Mutating a minibinder against a thioredoxin-like ferredoxin

The starting design was a helical minibinder of 93 residues, modelled with its fourth helix lying across the target, a thioredoxin-like [2Fe-2S] ferredoxin from Caloramator. Every structure described here, and every gain, loss or lack of effect, was computed rather than measured.

Target sequence, possibly one domain of the protein: MISVHICVGSSCHLKGSYQIMKIFQEIIKNKNLEEKIDLKASFCLGNCTKGVSIKVNNEIFGNINPENAKEKFDEYILKKVNNND

Starting binder sequence: PYSEKAIEAKFVDILVLAGVSKKDSKKIFKDFMKEFKKTGSFKKAARKAARKYKKHGVSKQEANFSLVFLAEAMQAHDVSEEDIDNIVDEIMN

Predicted complex (target, then binder):
Amino acid sequence: MISVHICVGSSCHLKGSYQIMKIFQEIIKNKNLEEKIDLKASFCLGNCTKGVSIKVNNEIFGNINPENAKEKFDEYILKKVNNND
Amino acid sequence: PYSEKAIEAKFVDILVLAGVSKKDSKKIFKDFMKEFKKTGSFKKAARKAARKYKKHGVSKQEANFSLVFLAEAMQAHDVSEEDIDNIVDEIMN
Repeated sequence: MISVHICVGSSCHLKGSYQIMKIFQEIIKNKNLEEKIDLKASFCLGNCTKGVSIKVNNEIFGNINPENAKEKFDEYILKKVNNND
Repeated sequence: PYSEKAIEAKFVDILVLAGVSKKDSKKIFKDFMKEFKKTGSFKKAARKAARKYKKHGVSKQEANFSLVFLAEAMQAHDVSEEDIDNIVDEIMN
């Protein structure tokens, strides 16, 4: 199970965080990954100055927005699913 | 720190995106804050909000998102992300 938390801290782009959550939900549904990925919100992760931050297991990634969300999902999340099974 | 009105505006935006009318979203926030002020407990207020979420067809992930936002914005130090997850799972199964 890969843990994915999307930052909703007060300095983050709240509507952007919501939109990224919806994009991730759609990818998870379309690829049948519901049993492999746990998607939730997170308290402030810090350093939300340029887009949304997420935490994938224990690693924090920044600069995420709705426009790059699919690419970042593939890079940060899907790669871990394929490696870890 | 955010004012209560600023928190309400952001909360209403989240629920409107989740498909709840602006009027109903404001009502849910007011009922949440009334319970919070009455009991001093974020957890009790969150359970009341979760019952309303289920009634309005809000998904577990959207409910989690909104409650984590409220806890962060209100600086509710008595609740963890795990507490919120458990409340959503308990009430919205």

On helix 4, the binder's Phe65 sat among the target's Val8, Leu14, Ser17, Tyr18, Met21 and Ala41. Nearby, Phe69 rested on target Leu14, while Val68, Ala71 and Glu72 met target Phe43. The binder's helix 1 covered target Leu14 and Tyr18, and helix 5 offered Glu81 and Asp85 to the strand running from target Lys40 to Phe43. Each mutant was built on, and compared with, the best design so far, called the working design. Mutations always refer to the binder.

Lys10Asn/Asp13Tyr/Glu62Asp was predicted to bind more strongly than the starting design. On helix 1, Asn10 still touched target Leu14, and Tyr13 reached target Lys15, where the aspartate had made no lasting contact. On helix 4, the shorter Asp62 kept the hydrogen bond to target Tyr18 and the salt bridge to Lys22. An aromatic ring against the lysine's hydrocarbon stem may have helped, but no mutation was tested alone. This mutant became the working design.

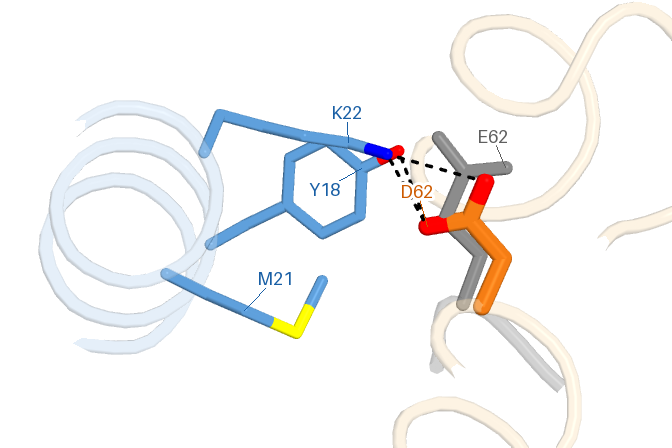
Glu62Asp beside target Tyr18, Met21 and Lys22, with the old side chain in gray, the new one in orange and target residues in blue. Here and below, any dashes link polar atoms that lie close in one sampled model; the discussion ignores those that don't recur across predictions.

Tyr13Trp/Phe65Val/Glu81Val made the binder bind far worse in the prediction. Trp13 spread onto target Leu14 and Tyr18, but Val65 reached only Tyr18 and Met21, abandoning the rest of the phenylalanine's pocket. Val81 could not form the glutamate's hydrogen bonds to target Ser42 and the Phe43 backbone. Either loss could have outweighed the larger ring, and the mutant was discarded.

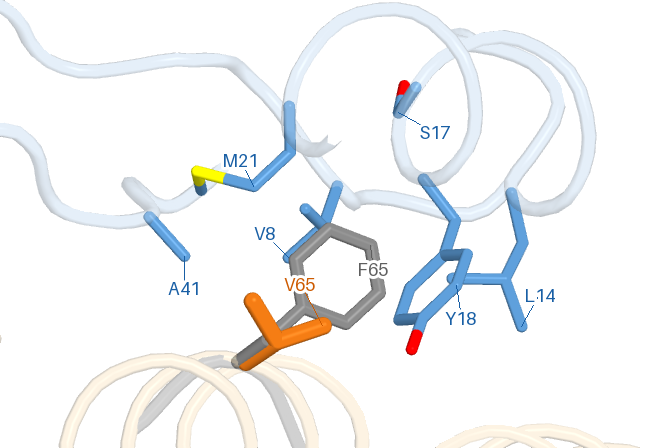
Phe65Val with target Val8, Leu14, Ser17, Tyr18, Met21 and Ala41.

The Phe69Leu substitution reduced predicted affinity and was not kept. Both side chains lay against target Leu14 from helix 4, so the contacts did not explain the drop. Perhaps the broad ring covered this hydrophobic spot more fully.

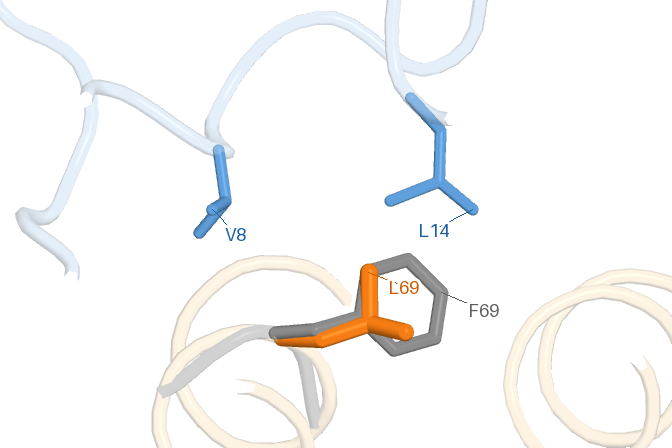
Phe69Leu with target Val8 and Leu14.

With Gln61Trp engineered into helix 4, the target was expected to find the binder a looser partner. The glutamine had hydrogen-bonded to target Gln25 and the backbone of Leu39, and packed against both residues. Tryptophan only leaned on Gln25, apparently too bulky to settle in and replace those bonds with useful packing. Gln61 stayed.

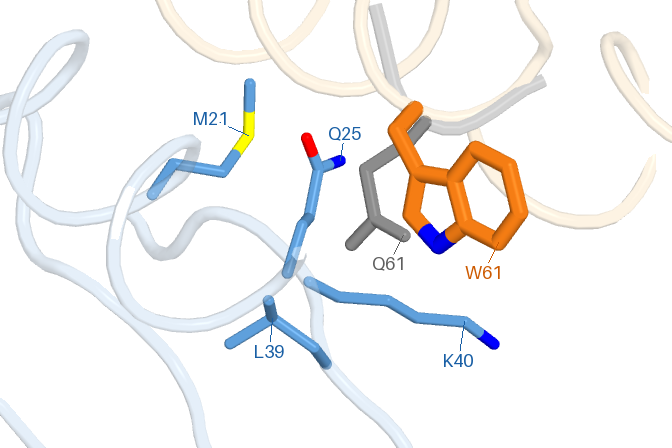
Gln61Trp with target Met21, Gln25, Leu39 and Lys40.

Upon Glu72Trp, the complex was predicted to form far less readily. Glu72, on helix 4, had lain against target Phe43 and Cys44 and hydrogen-bonded to the Cys44 backbone. Tryptophan kept Phe43 but traded Cys44 for Gly9 and Ser10. The binder's Ile84 also lost target Phe43, and Gln61 lost its bond to target Leu39, suggesting that the large ring disturbed the wider fit. The mutation was dropped.

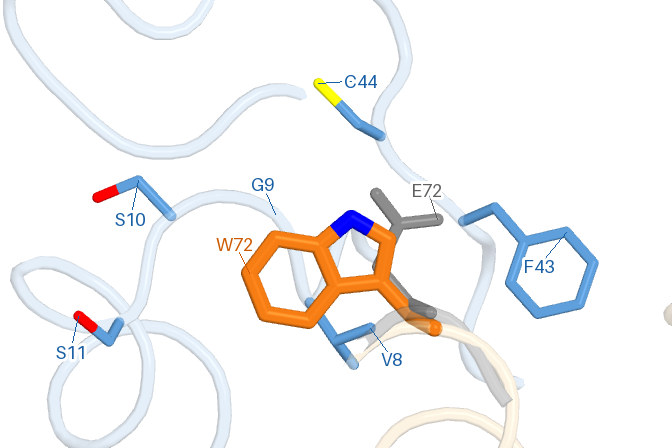
Glu72Trp with target Val8, Gly9, Ser10, Ser11, Phe43 and Cys44.

Gln61Val, set against the working design, was computed to be about equivalent. Valine gave up the glutamine's hydrogen bonds and its contact with target Leu39, but stayed on Gln25 and picked up Met21. The new hydrophobic contact seemed to just repay the losses, and the working design was unchanged.

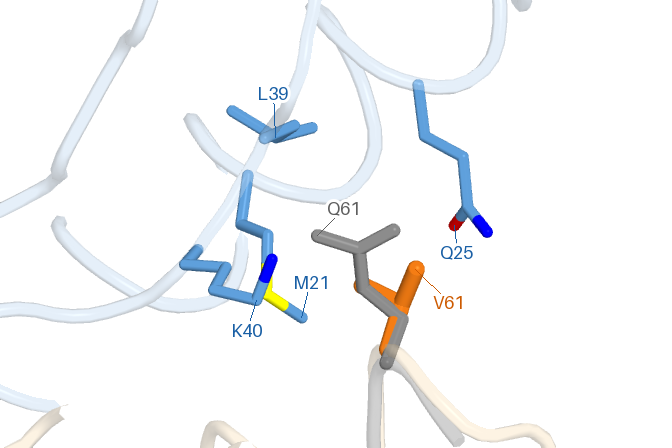
Gln61Val with target Met21, Gln25, Leu39 and Lys40.

Gln61Leu made the binder bind better in the model. Leucine also gave up the hydrogen bonds, but it touched target Met21, Gln25 and Leu39 together. One carbon longer than valine and much smaller than tryptophan, it probably had the right size to bridge the methionine and the leucine. The binder's Val68 also regained target Val8, although that had happened with Trp61 too. Leu61 entered the working design.

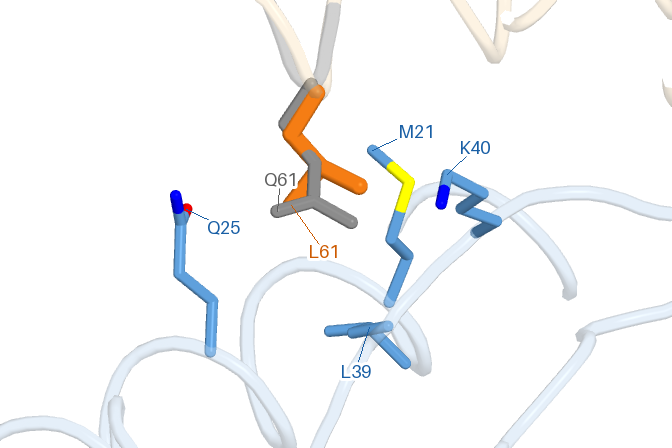
Gln61Leu with target Met21, Gln25, Leu39 and Lys40.

The Asp78Asn substitution was essentially neutral for predicted affinity. Neither residue at this loop position made a persistent contact with the target, which was presumably why removing the charge mattered little. Asp78 was retained.

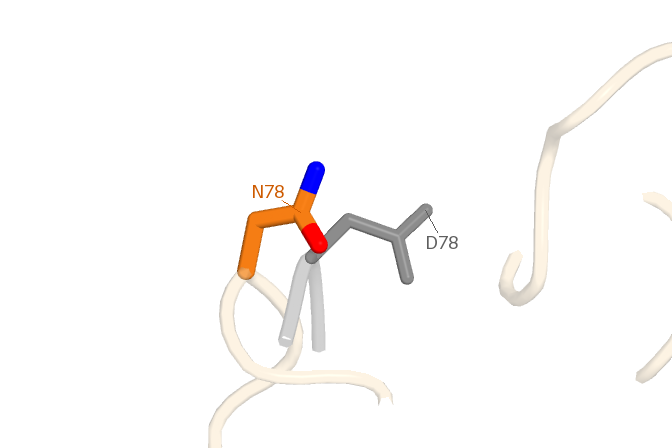
Asp78Asn, with no target residue close enough to be shown.

Given Phe69Trp/Ala71Gln/Glu81Lys, the binder was predicted to be a far looser partner for the target. Trp69 added target Val8 to its Leu14 contact, and Gln71 stayed on Phe43. Lys81, however, left target Phe43 for His5 and lost the glutamate's hydrogen bonds, while the binder's Ile84 also came off Phe43. Lysine cannot accept a hydrogen bond from a backbone amide, making the charge reversal a plausible cause, though crowding by the other mutations was also possible. None was adopted.

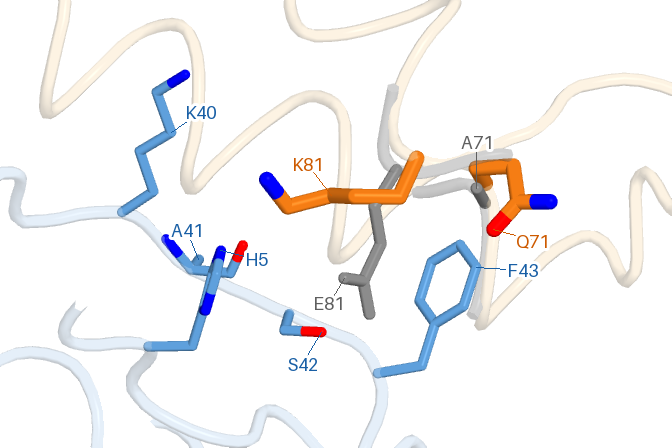
Glu81Lys and Ala71Gln with target His5, Lys40, Ala41, Ser42 and Phe43.

After Glu82Gln, the modelled complex formed about as readily as before. Unlike its neighbour Glu81, this helix 5 position did not engage the target with either side chain. The binder's Ile14 lost touch with target Tyr18 at no evident cost, and the working design remained as it was.

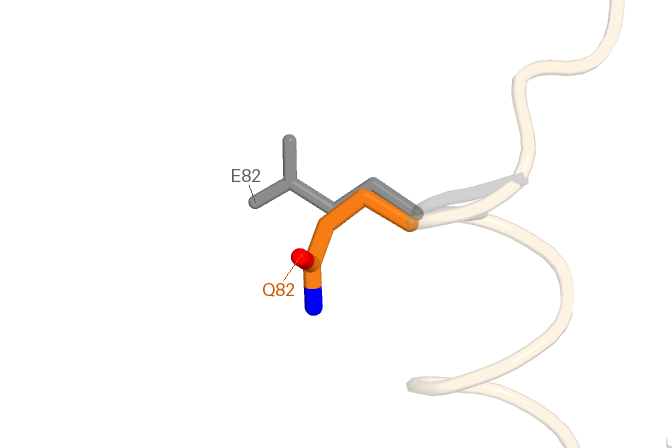
Glu82Gln, with no target residue near enough to appear.

Leu61Phe/Phe69Met/Glu72Leu was far weaker than the working design in predicted binding. Phe61 kept the leucine's partners, and Met69 touched target Val8 as well as Leu14. Leu72 retained Val8 but lost target Phe43 and the hydrogen bond to the Cys44 backbone. That echoed the loss seen with Trp72, although the blame here could not be assigned to one position. The mutant was set aside.

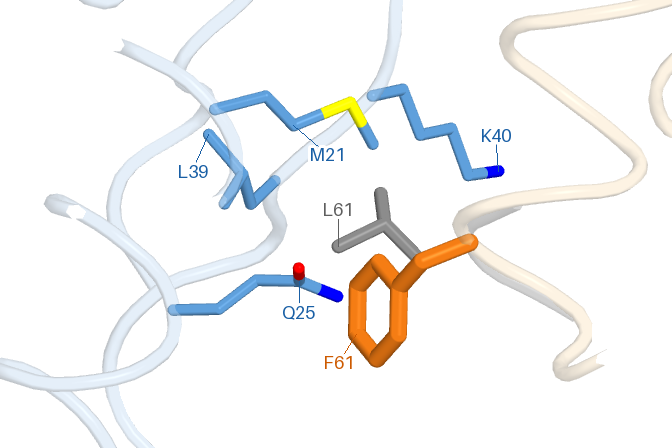
Leu61Phe with target Met21, Gln25, Leu39 and Lys40.

Tyr13Ala/Leu61Gln/Gln75Gly left the binder binding far worse, as computed. Alanine was too short to reach target Lys15, and Gln61 touched only Gln25, releasing Met21 and Leu39. Position 75 had no stable target contact either way, though glycine might have loosened its loop. Since leucine alone had outperformed glutamine at position 61, that reversal probably accounted for part of the decline. The mutations were not carried forward.

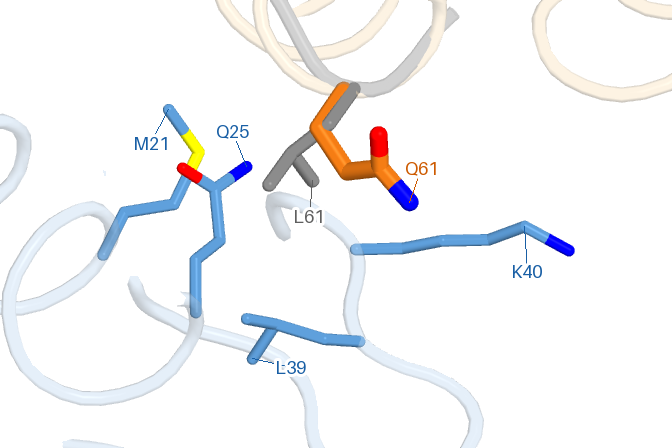
Leu61Gln with target Met21, Gln25, Leu39 and Lys40.

The Pro1Ser/Tyr2Met/Leu17Asn substitutions enhanced predicted affinity. Position 1 stayed clear of the target, Met2 lay on target Ser11 without the tyrosine's hydrogen bond to its backbone, and Asn17 took over the leucine's contact with target Tyr18. Elsewhere, the binder's Tyr13 gained target Tyr18 and Phe69 gained Val8, while Glu72 lost Val8 and Glu81 lost its bond to Ser42. The mutated residues' own contacts offered no clear explanation, so a small shift in seating may have been responsible. This mutant became the working design.

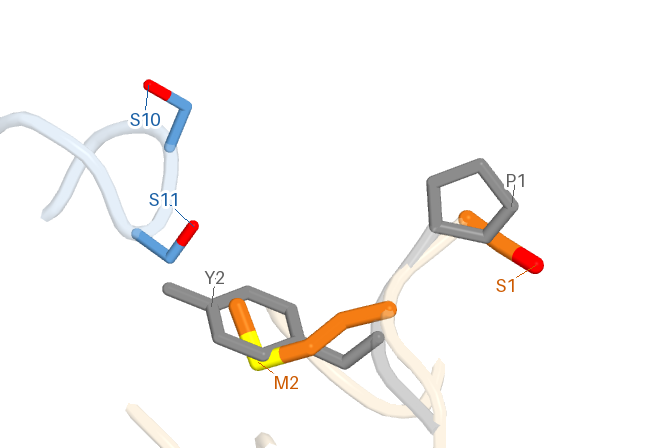
Tyr2Met and Pro1Ser with target Ser10 and Ser11.

Once Leu61Met/Asn64Asp/Phe65Glu was introduced, the target was expected to find the binder a much looser partner. The complex could not be modelled reliably, so the new contacts were unknown. Previously, Leu61 had bridged target Met21 and Leu39, Asn64 had hydrogen-bonded to the target's Ala41 backbone, and Phe65 had filled a largely hydrophobic pocket. Placing a charge in that pocket was the likeliest problem, though it was not tested separately. The mutant was discarded.

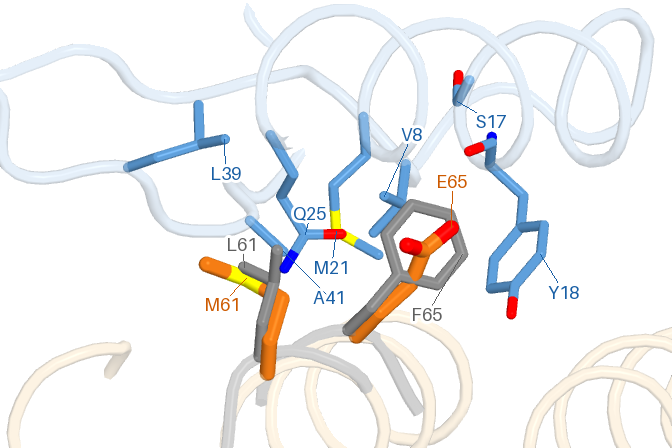
Phe65Glu and Leu61Met with target Val8, Ser17, Tyr18, Met21, Gln25, Leu39 and Ala41.

Upon Asn10Val/Phe65Tyr/Glu81Met, the complex was computed to form less readily. Tyr65 kept most of the pocket and hydrogen-bonded to the backbone of target Leu14 and Tyr18. However, it no longer packed against Leu14, and neither did the binder's Val10 or Ile14. Met81 stayed on target Ser42 and Phe43 but lacked the bond to the Phe43 backbone. The new hydrogen bonds apparently did not cover these losses, and the working design stood.

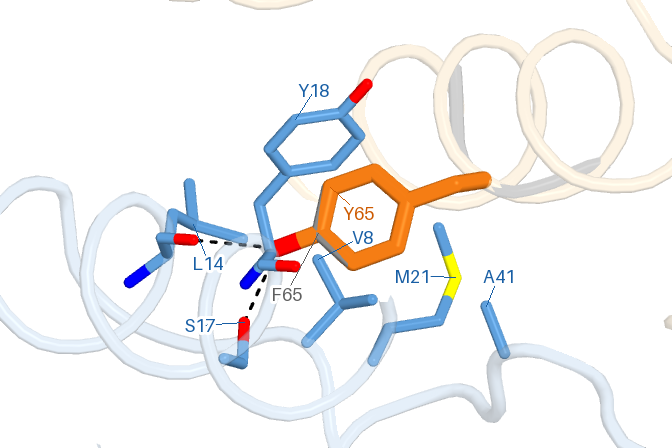
Phe65Tyr with target Val8, Leu14, Ser17, Tyr18, Met21 and Ala41.

Ala6Glu/Gln75Glu/Glu82Gln was roughly equivalent to the working design in predicted binding. These positions, in helix 1, a loop and helix 5, had no sustained target contact before or after. Minor rearrangements elsewhere, such as the binder's Glu72 replacing Phe69 against target Val8, had no apparent net effect. The mutations were not kept.

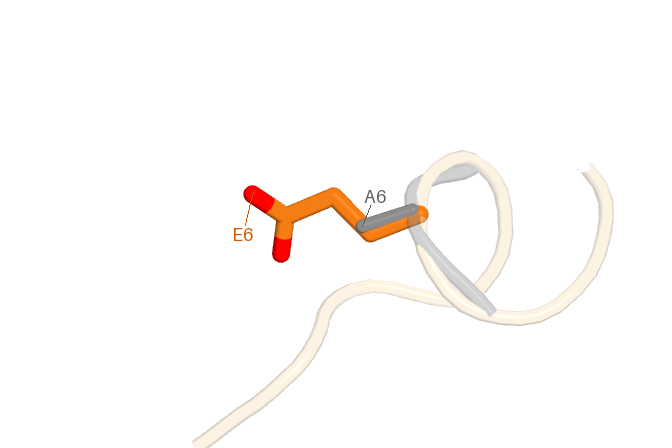
Ala6Glu, with no target residue within drawing range.

The best design overall carried Pro1Ser/Tyr2Met/Lys10Asn/Asp13Tyr/Leu17Asn/Gln61Leu/Glu62Asp. It was predicted to bind far better than the starting design, and its interface was modelled with confidence.

Final binder sequence: SMSEKAIEANFVYILVNAGVSKKDSKKIFKDFMKEFKKTGSFKKAARKAARKYKKHGVSKLDANFSLVFLAEAMQAHDVSEEDIDNIVDEIMN

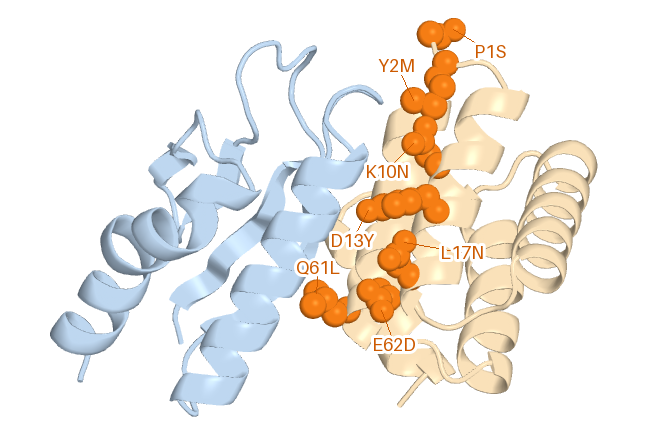
The final complex, with the target in pale blue, the binder in pale orange and the side chains that differ from the start as orange spheres.

Against this target, the predictions favored a hydrophobic centre on binder helix 4. That meant phenylalanine at 65 in the pocket between target Val8, Tyr18 and Met21, phenylalanine over leucine at 69 against target Leu14, and a medium-sized aliphatic residue, leucine, at 61 spanning target Met21 and Leu39. The binder's Val68, Ala71 and Ile84 covered target Phe43, and Tyr13 and Ile14 lay along the target helix bearing Leu14, Lys15 and Tyr18, though none of these was tested alone.

Around that centre, the favored designs kept polar binder residues: an acid at 62 for target Tyr18 and Lys22, Asn64 for the Ala41 backbone, Glu81 for the Phe43 backbone and Asp85 for Lys40. They also kept Glu72, although its contacts varied between models. The predictions argued directly against tryptophan at 61 or 72 and, from combined mutants only, against replacing Phe65 or Glu81. Charge changes at 6, 75, 78 and 82, away from the interface, brought no predicted benefit.